Student: How does a nanobody grip a surface where exposed aromatic rings lie among charged side chains? The target is the Ig-like V-type domain of marmoset myelin-oligodendrocyte glycoprotein: QFRVIGPSHPIQALVGDAAELPCRISPGKNATGMEVGWYRSPFSRVVHLYRNGKDQDGEQAPEYRGRTELLKDDIGEGKVTLKIRNVRFPDEGGFTCFFRDHSYQEEAAMQLKVE

The starting nanobody is: EVQLVESGGGLVQPGGSLRLSCAASGFTIDKDSEIHWVRRAPGKGEELVARLLIRLDLTYYADSVKGRFTISADISKNTAYLQMNSLRVEDTAVYYCARGGDDEYYSPGSINADHWGQGTLVTVSS

Here is the predicted structure of the unmutated complex.
Amino acid sequence: QFRVIGPSHPIQALVGDAAELPCRISPGKNATGMEVGWYRSPFSRVVHLYRNGKDQDGEQAPEYRGRTELLKDDIGEGKVTLKIRNVRFPDEGGFTCFFRDHSYQEEAAMQLKVE
Amino acid sequence: EVQLVESGGGLVQPGGSLRLSCAASGFTIDKDSEIHWVRRAPGKGEELVARLLIRLDLTYYADSVKGRFTISADISKNTAYLQMNSLRVEDTAVYYCARGGDDEYYSPGSINADHWGQGTLVTVSS
């Protein structure tokens, strides 16, 4: 079992720049085989989804298509970072990252401030 | 007009089980829906008991009910459910079904709902 840990303070980004949204599990372990994603509510707007060892486009909300990249350098330790390029004012607000390993899942909320 | 109608409440002994239903009308429970079960115990504020994000099949449960309660939805019946097992006196409350609202500052355990049912009373009596 694990907890999901996101940033403790709002992430700051300038309009037009990229934002990086880190997320990790504790205790750390290899998350390559897990489902990992970011979403916004309501309507379960999917920002980015990683499943079955690869990034998935089919569920991604249209406003995020082409703008997201999951940085996986440390996924073997249960650490990932979502990069959102070309940040816009509507991107401001709450995001939730989650990790799911079979039937076990946890999530963490975070905030993006756009200036 | 959006409506949510809860049913299935009642009187039950500690250790017993109940299944609450939440029938929706005026909107469709579908993949984009977020369903909450919220309870209000006498003299207490609202507590988010469970939440289901249908598209991702992601659930949240309050620590006080984790392992005992299960939220689910049946899209074909436009209905959400809360299965409550191993009930305790502390679970006595009015239980509300609610549709998720705007989540600008969402956090786990917070209530962010825009439409609520009338509630169904659950009494767990020793």
């Amino acid at each position: 079992q694990f907890r999901v840990i996101g940033p403790s303070h709002p992430i700051q980004a300038l309009v037009g720049d990229a934002a990086e949204l880190p997320c990790r599990i504790s205790p750390g372990k290899n998350a390559t085989g897990m489902e990992v994603g970011w979403y916004r509510s309501p309507f379960s707007r999917v920002v980015h989804l990683y499943r079955n060892g690869k990034d998935q486009d089919g569920e991604q909300a249209p406003e995020y298509r082409g703008r997201t990249e999951l940085l996986k350098d440390d996924i073997g330790e249960g650490k990932v970072t979502l990069k959102i390029r070309n940040v816009r004012f509507p991107d401001e607000g709450g995001f939730t990252c989650f990790f799911r390993d079979h039937s076990y899942q946890e999530e963490a909320a975070m905030q993006l401030k756009v200036e | 007009e959006v409506q949510l109608v809860e049913s299935g409440g009642g009187l039950v002994q500690p250790g017993g089980s109940l299944r609450l239903s939440c029938a929706a009308s005026g909107f469709t429970i579908d993949k984009d829906s977020e369903i909450h079960w919220v309870r209000r115990a006498p003299g207490k504020g609202e507590e988010l008991v469970a939440r289901l994000l249908i598209r991702l099949d992601l659930t949240y449960y309050a620590d006080s009910v984790k392992g005992r309660f299960t939220i689910s939805a049946d899209i074909s019946k436009n209905t959400a459910y809360l299965q409550m097992n191993s009930l305790r006196v502390e679970d006595t409350a009015v239980y509300y079904c609610a549709r998720g609202g705007d989540d600008e500052y969402y956090s786990p355990g917070s209530i962010n709902a825009d439409h609520w049912g009338q509630g169904t009373l659950v009494t767990v009596s020793s």

Tutor: It has to cover the rings while giving nearby charges partners or water. The structures and outcomes here are plausible computed predictions, unverified by measurement. Numbering runs sequentially along each chain, and residues are the binder's unless called the target's.

Student: What does L53M/L56D do in CDR2?

Tutor: Predicted binding is far weaker. Both leucines rest against target Y39, and L56 also meets target V46 and F98. The variant has no reliable pose; burying aspartate there is plausibly costly.

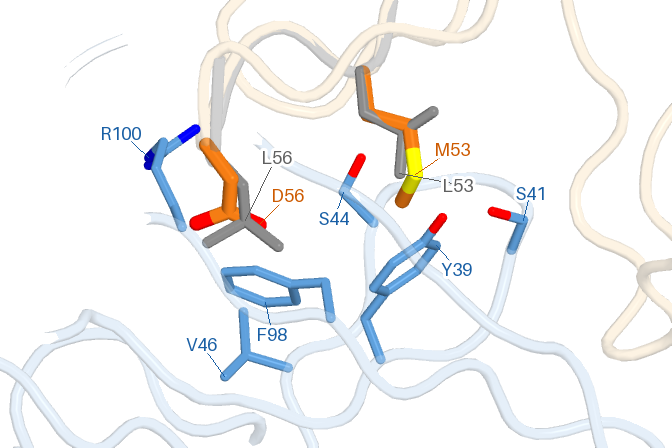
L53M/L56D is overlaid on the earlier pose near target Y39, V46 and F98, with old side chains gray, new ones orange and target residues blue. Only one of the repeated predictions is pictured each time, with dashes for its possible hydrogen bonds; the text goes by what most predictions agree on, which may be fewer bonds.

Student: And L56F/Y106R?

Tutor: It underperforms in silico. Phenylalanine enlarges the hydrophobic side chain at 56, while arginine puts charge where CDR3's Y106 grazes target Y39 and A109. Without a dependable pose, the cause stays open.

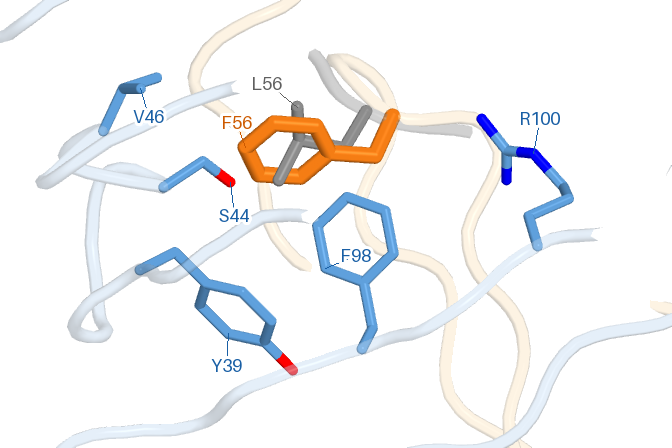
L56F appears beside target Y39, V46 and F98.

Student: What about G100E/S107E in CDR3?

Tutor: This is expected to help, and becomes the current lead. Neither original residue makes lasting contact. Now E100 lies against target P42 and F43, E107 brushes target A109, and E34 gains hydrogen bonds to target S44. Fuller engagement of that target loop may explain the gain.

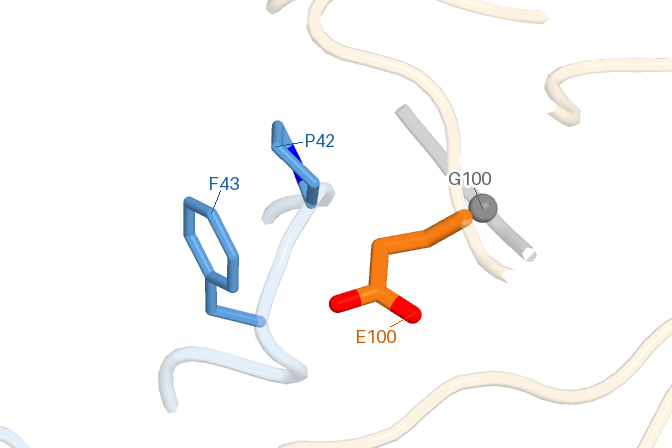
G100E is shown with target P42 and F43.

Student: On that background, R51N/E104Y?

Tutor: It is much less likely to bind, by the model. Short, neutral asparagine cannot reproduce R51's salt bridge from CDR2 to target E107, and tyrosine adds bulk where CDR3's E104 skims target R40. Either could explain why no convincing pose emerges.

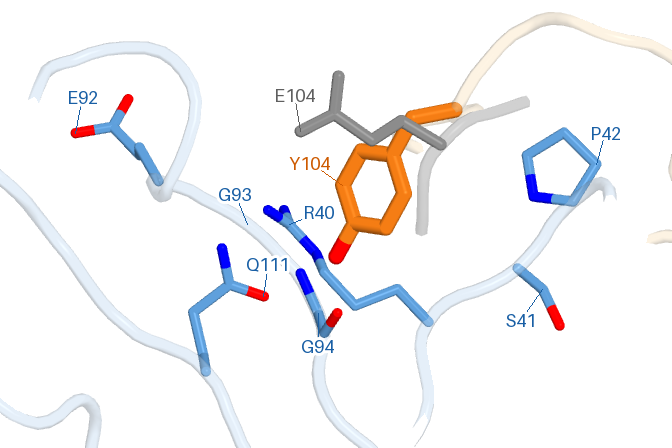
E104Y is overlaid on the earlier pose near target R40, S41 and E92.

Student: How does L58W/E100N fare?

Tutor: It is predicted to be very damaging. CDR2's L58 covers target Y39 and F98; tryptophan leaves Y39 for the target's Q105 to E107 strand. N100 loses target F43, and framework K66 loses its salt bridge to target E106. The new contacts apparently cannot compensate.

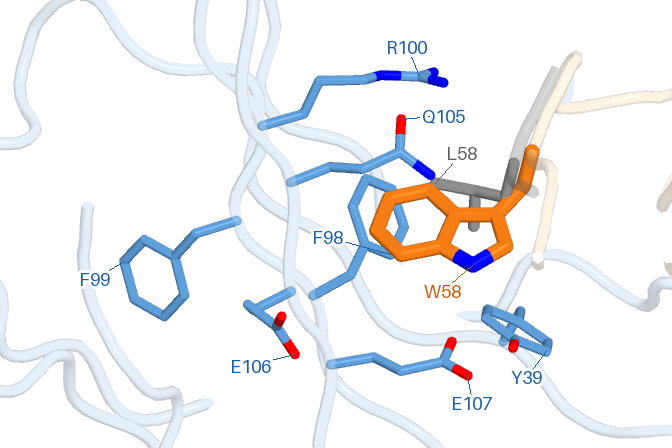
L58W appears among target Y39, F98, Q105 and E107.

Student: And L56M/D103W?

Tutor: It underperforms badly in silico. Methionine keeps target V46 and F98 but trades target Y39 for L49, while CDR3 position 103 stays peripheral, near target P42. Losing the tyrosine contact may matter, though the added tryptophan could too.

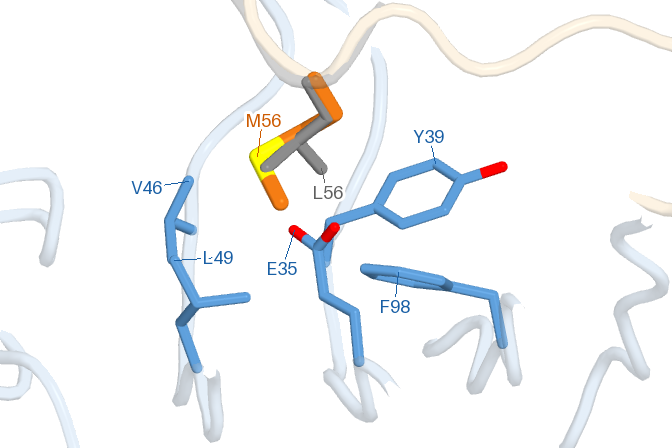
L56M is drawn with target Y39, V46, L49 and F98.

Student: What happens with R55F/N112H?

Tutor: Predicted binding drops sharply, and the pose is uncertain. CDR2's R55 touches target V46 and pairs with target E59, a salt bridge phenylalanine cannot make. CDR3's N112 has no regular contact, so suspicion falls mainly on R55F.

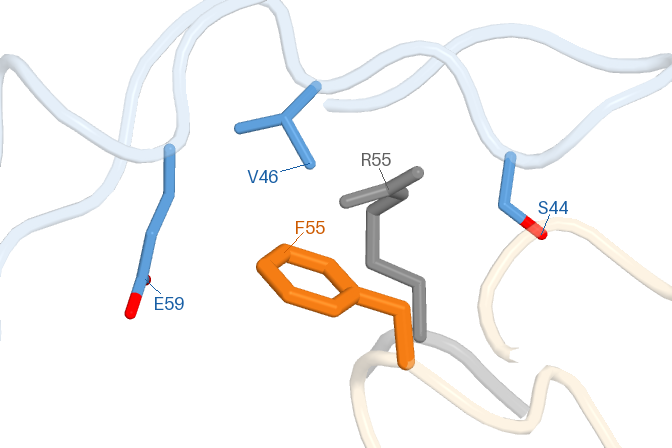
R55F is shown near target S44, V46 and E59.

Student: What about D103A/P108V?

Tutor: It is predicted to be tolerated, without gain, so the current lead stays. Position 103 remains marginal, and valine keeps proline's contact from CDR3 to target E107 while exchanging target A109 for A108. Elsewhere, hydrogen bonds form to target Q105 and F43 but break at target S44.

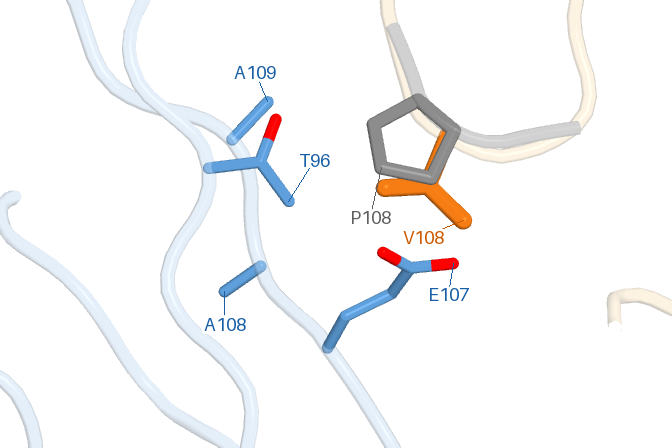
P108V appears with target E107, A108 and A109.

Student: And L58D/Y105V?

Tutor: This step is expected to hurt greatly. Aspartate brings charge where leucine covers target Y39 and F98, and valine shortens the CDR3 side chain lying on target G94. Both could undermine packing, but no trustworthy pose shows how.

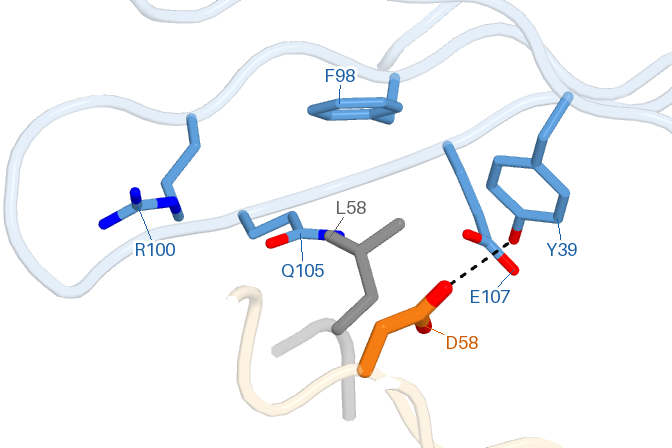
L58D is drawn near target Y39 and F98.

Student: How about K31D/E104D?

Tutor: Predicted binding is about unchanged, and neither substitution is kept. CDR1's K31 gives up its salt bridge to target E59, and E34 loses hydrogen bonds to target S41 and S44. D104, like glutamate, only skims target R40. The contacts do not explain why these losses cost so little.

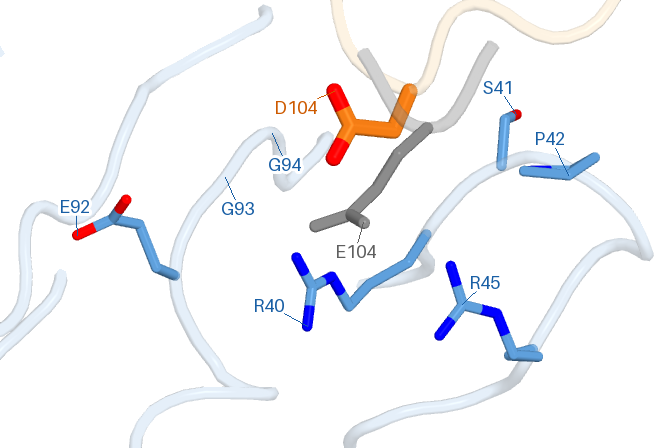
E104D is shown with target R40, E92 and G93.

Student: And L53V/E104D?

Tutor: It outperforms in silico and becomes the current lead. The smaller valine still meets target Y39, while D104 now forms a salt bridge with target R40. R55 replaces E34 in hydrogen bonding to target S44. Since D104 lacks that bridge in the previous step, its value may depend on its companions.

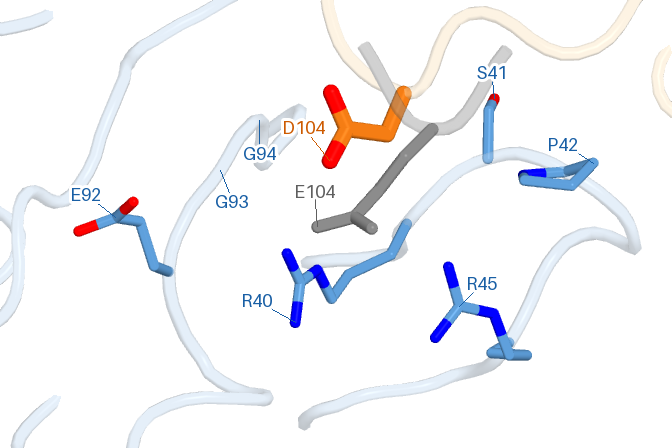
E104D appears beside target R40, S41 and G93.

Student: From there, L58F/Y106L?

Tutor: Binding is far less likely, by the model. Like tryptophan, phenylalanine at 58 leaves target Y39 and reaches target E106 and E107, suggesting that rings fit poorly here. Position 106 still only grazes target S41, and R55 loses its hydrogen bonds to target S44.

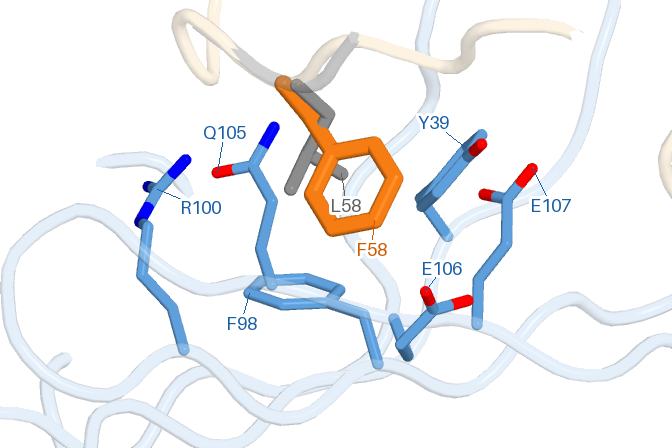
L58F is drawn among target Y39, F98, Q105 and E107.

Student: What does E100G/S110E do?

Tutor: It is predicted to be advantageous, and both substitutions carry forward. Restoring glycine removes contacts with target P42 and F43, while R55 takes over hydrogen bonding to the target F43 backbone and releases target E59. CDR3 position 110 makes no persistent contact either way, so the gain has no clear explanation.

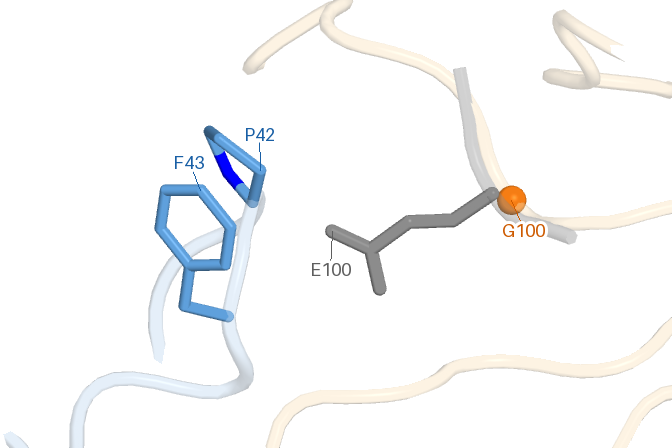
E100G is shown beside target P42 and F43.

Student: And D32P/D57E?

Tutor: Predicted binding is much weaker. CDR2 position 57 keeps its backbone hydrogen bond to target R100. Proline loses D32's contact with target F43, S33 moves in, and K31 and R55 lose hydrogen bonds to that loop. Proline's rigid backbone may be reshaping CDR1.

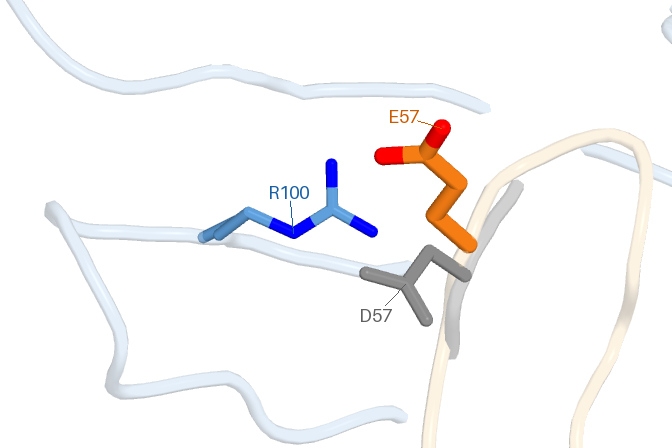
D57E appears with target R100.

Student: What about V53L/L56F?

Tutor: It underperforms severely in silico. Both positions still touch target Y39, and phenylalanine adds target S44 and V46. However, K31, E34 and R55 lose hydrogen bonds to the target's S41 to S44 loop, suggesting that the combined bulk displaces them.

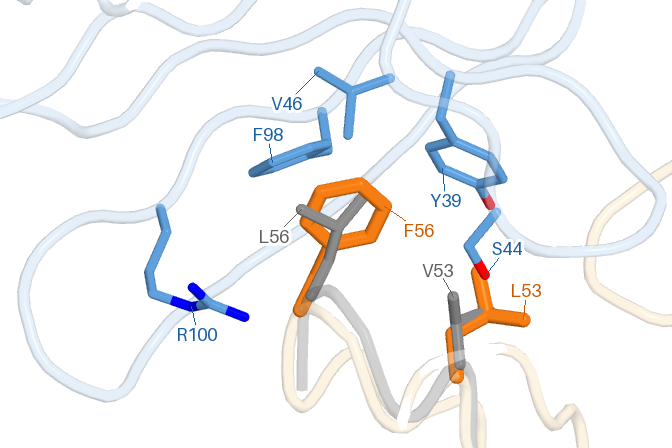
V53L/L56F is drawn with target Y39, S44, V46 and F98.

Student: And D57R/Y106F?

Tutor: It performs about equally in silico, leaving the current lead in place. R57 keeps the backbone hydrogen bond to target R100 despite their like charges, probably because that bond needs no particular side chain. F106 replaces tyrosine's hydrogen bond to target S41 with packing, and D104 gains one to the target G94 backbone.

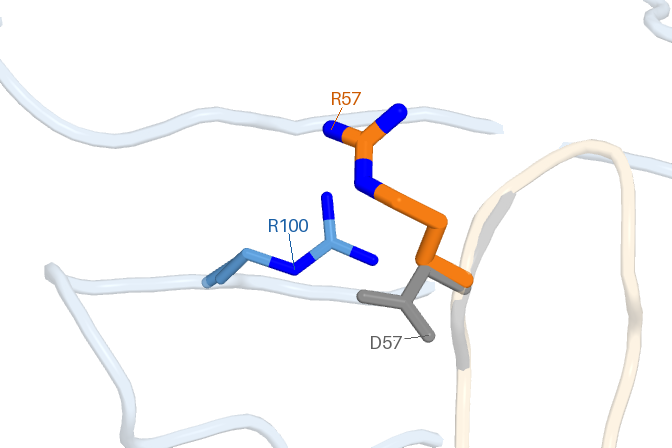
D57R is shown next to target R100.

Student: Which design comes out best overall?

Tutor: The one carrying L53V/E104D/S107E/S110E, with far stronger predicted binding than the start and a confidently modelled interface: EVQLVESGGGLVQPGGSLRLSCAASGFTIDKDSEIHWVRRAPGKGEELVARLVIRLDLTYYADSVKGRFTISADISKNTAYLQMNSLRVEDTAVYYCARGGDDDYYEPGEINADHWGQGTLVTVSS

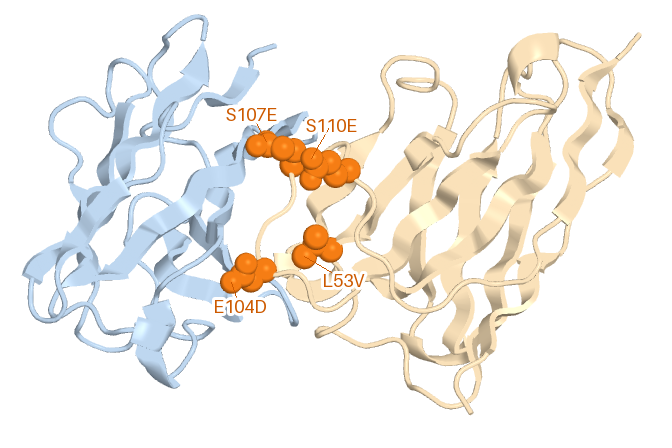
The whole complex shows the target in pale blue, the binder in pale orange and the L53V/E104D/S107E/S110E side chains as orange spheres.

Student: So what does this target want from a binder?

Tutor: The predictions favor compact aliphatic side chains over its aromatic patch: V53 on target Y39, and L56 and L58 on target Y39 and F98. Around them, they favor complementary charges, with R51, K66 and D104 facing target E107, E106 and R40 respectively. K31, D32, E34 and R55 engage the target's S41 to S44 loop, Y105 lies across target G94 and A109 to Q111, and the CDR2 backbone bonds to target R100 and Q105.

Because substitutions come in pairs, individual lessons are inferences. Positions 57, 103, 106 and 108 accept some change. The predictions argue against aspartate or aromatic rings at 56 and 58, methionine at 56, proline at 32, and giving up the arginines at 51 and 55.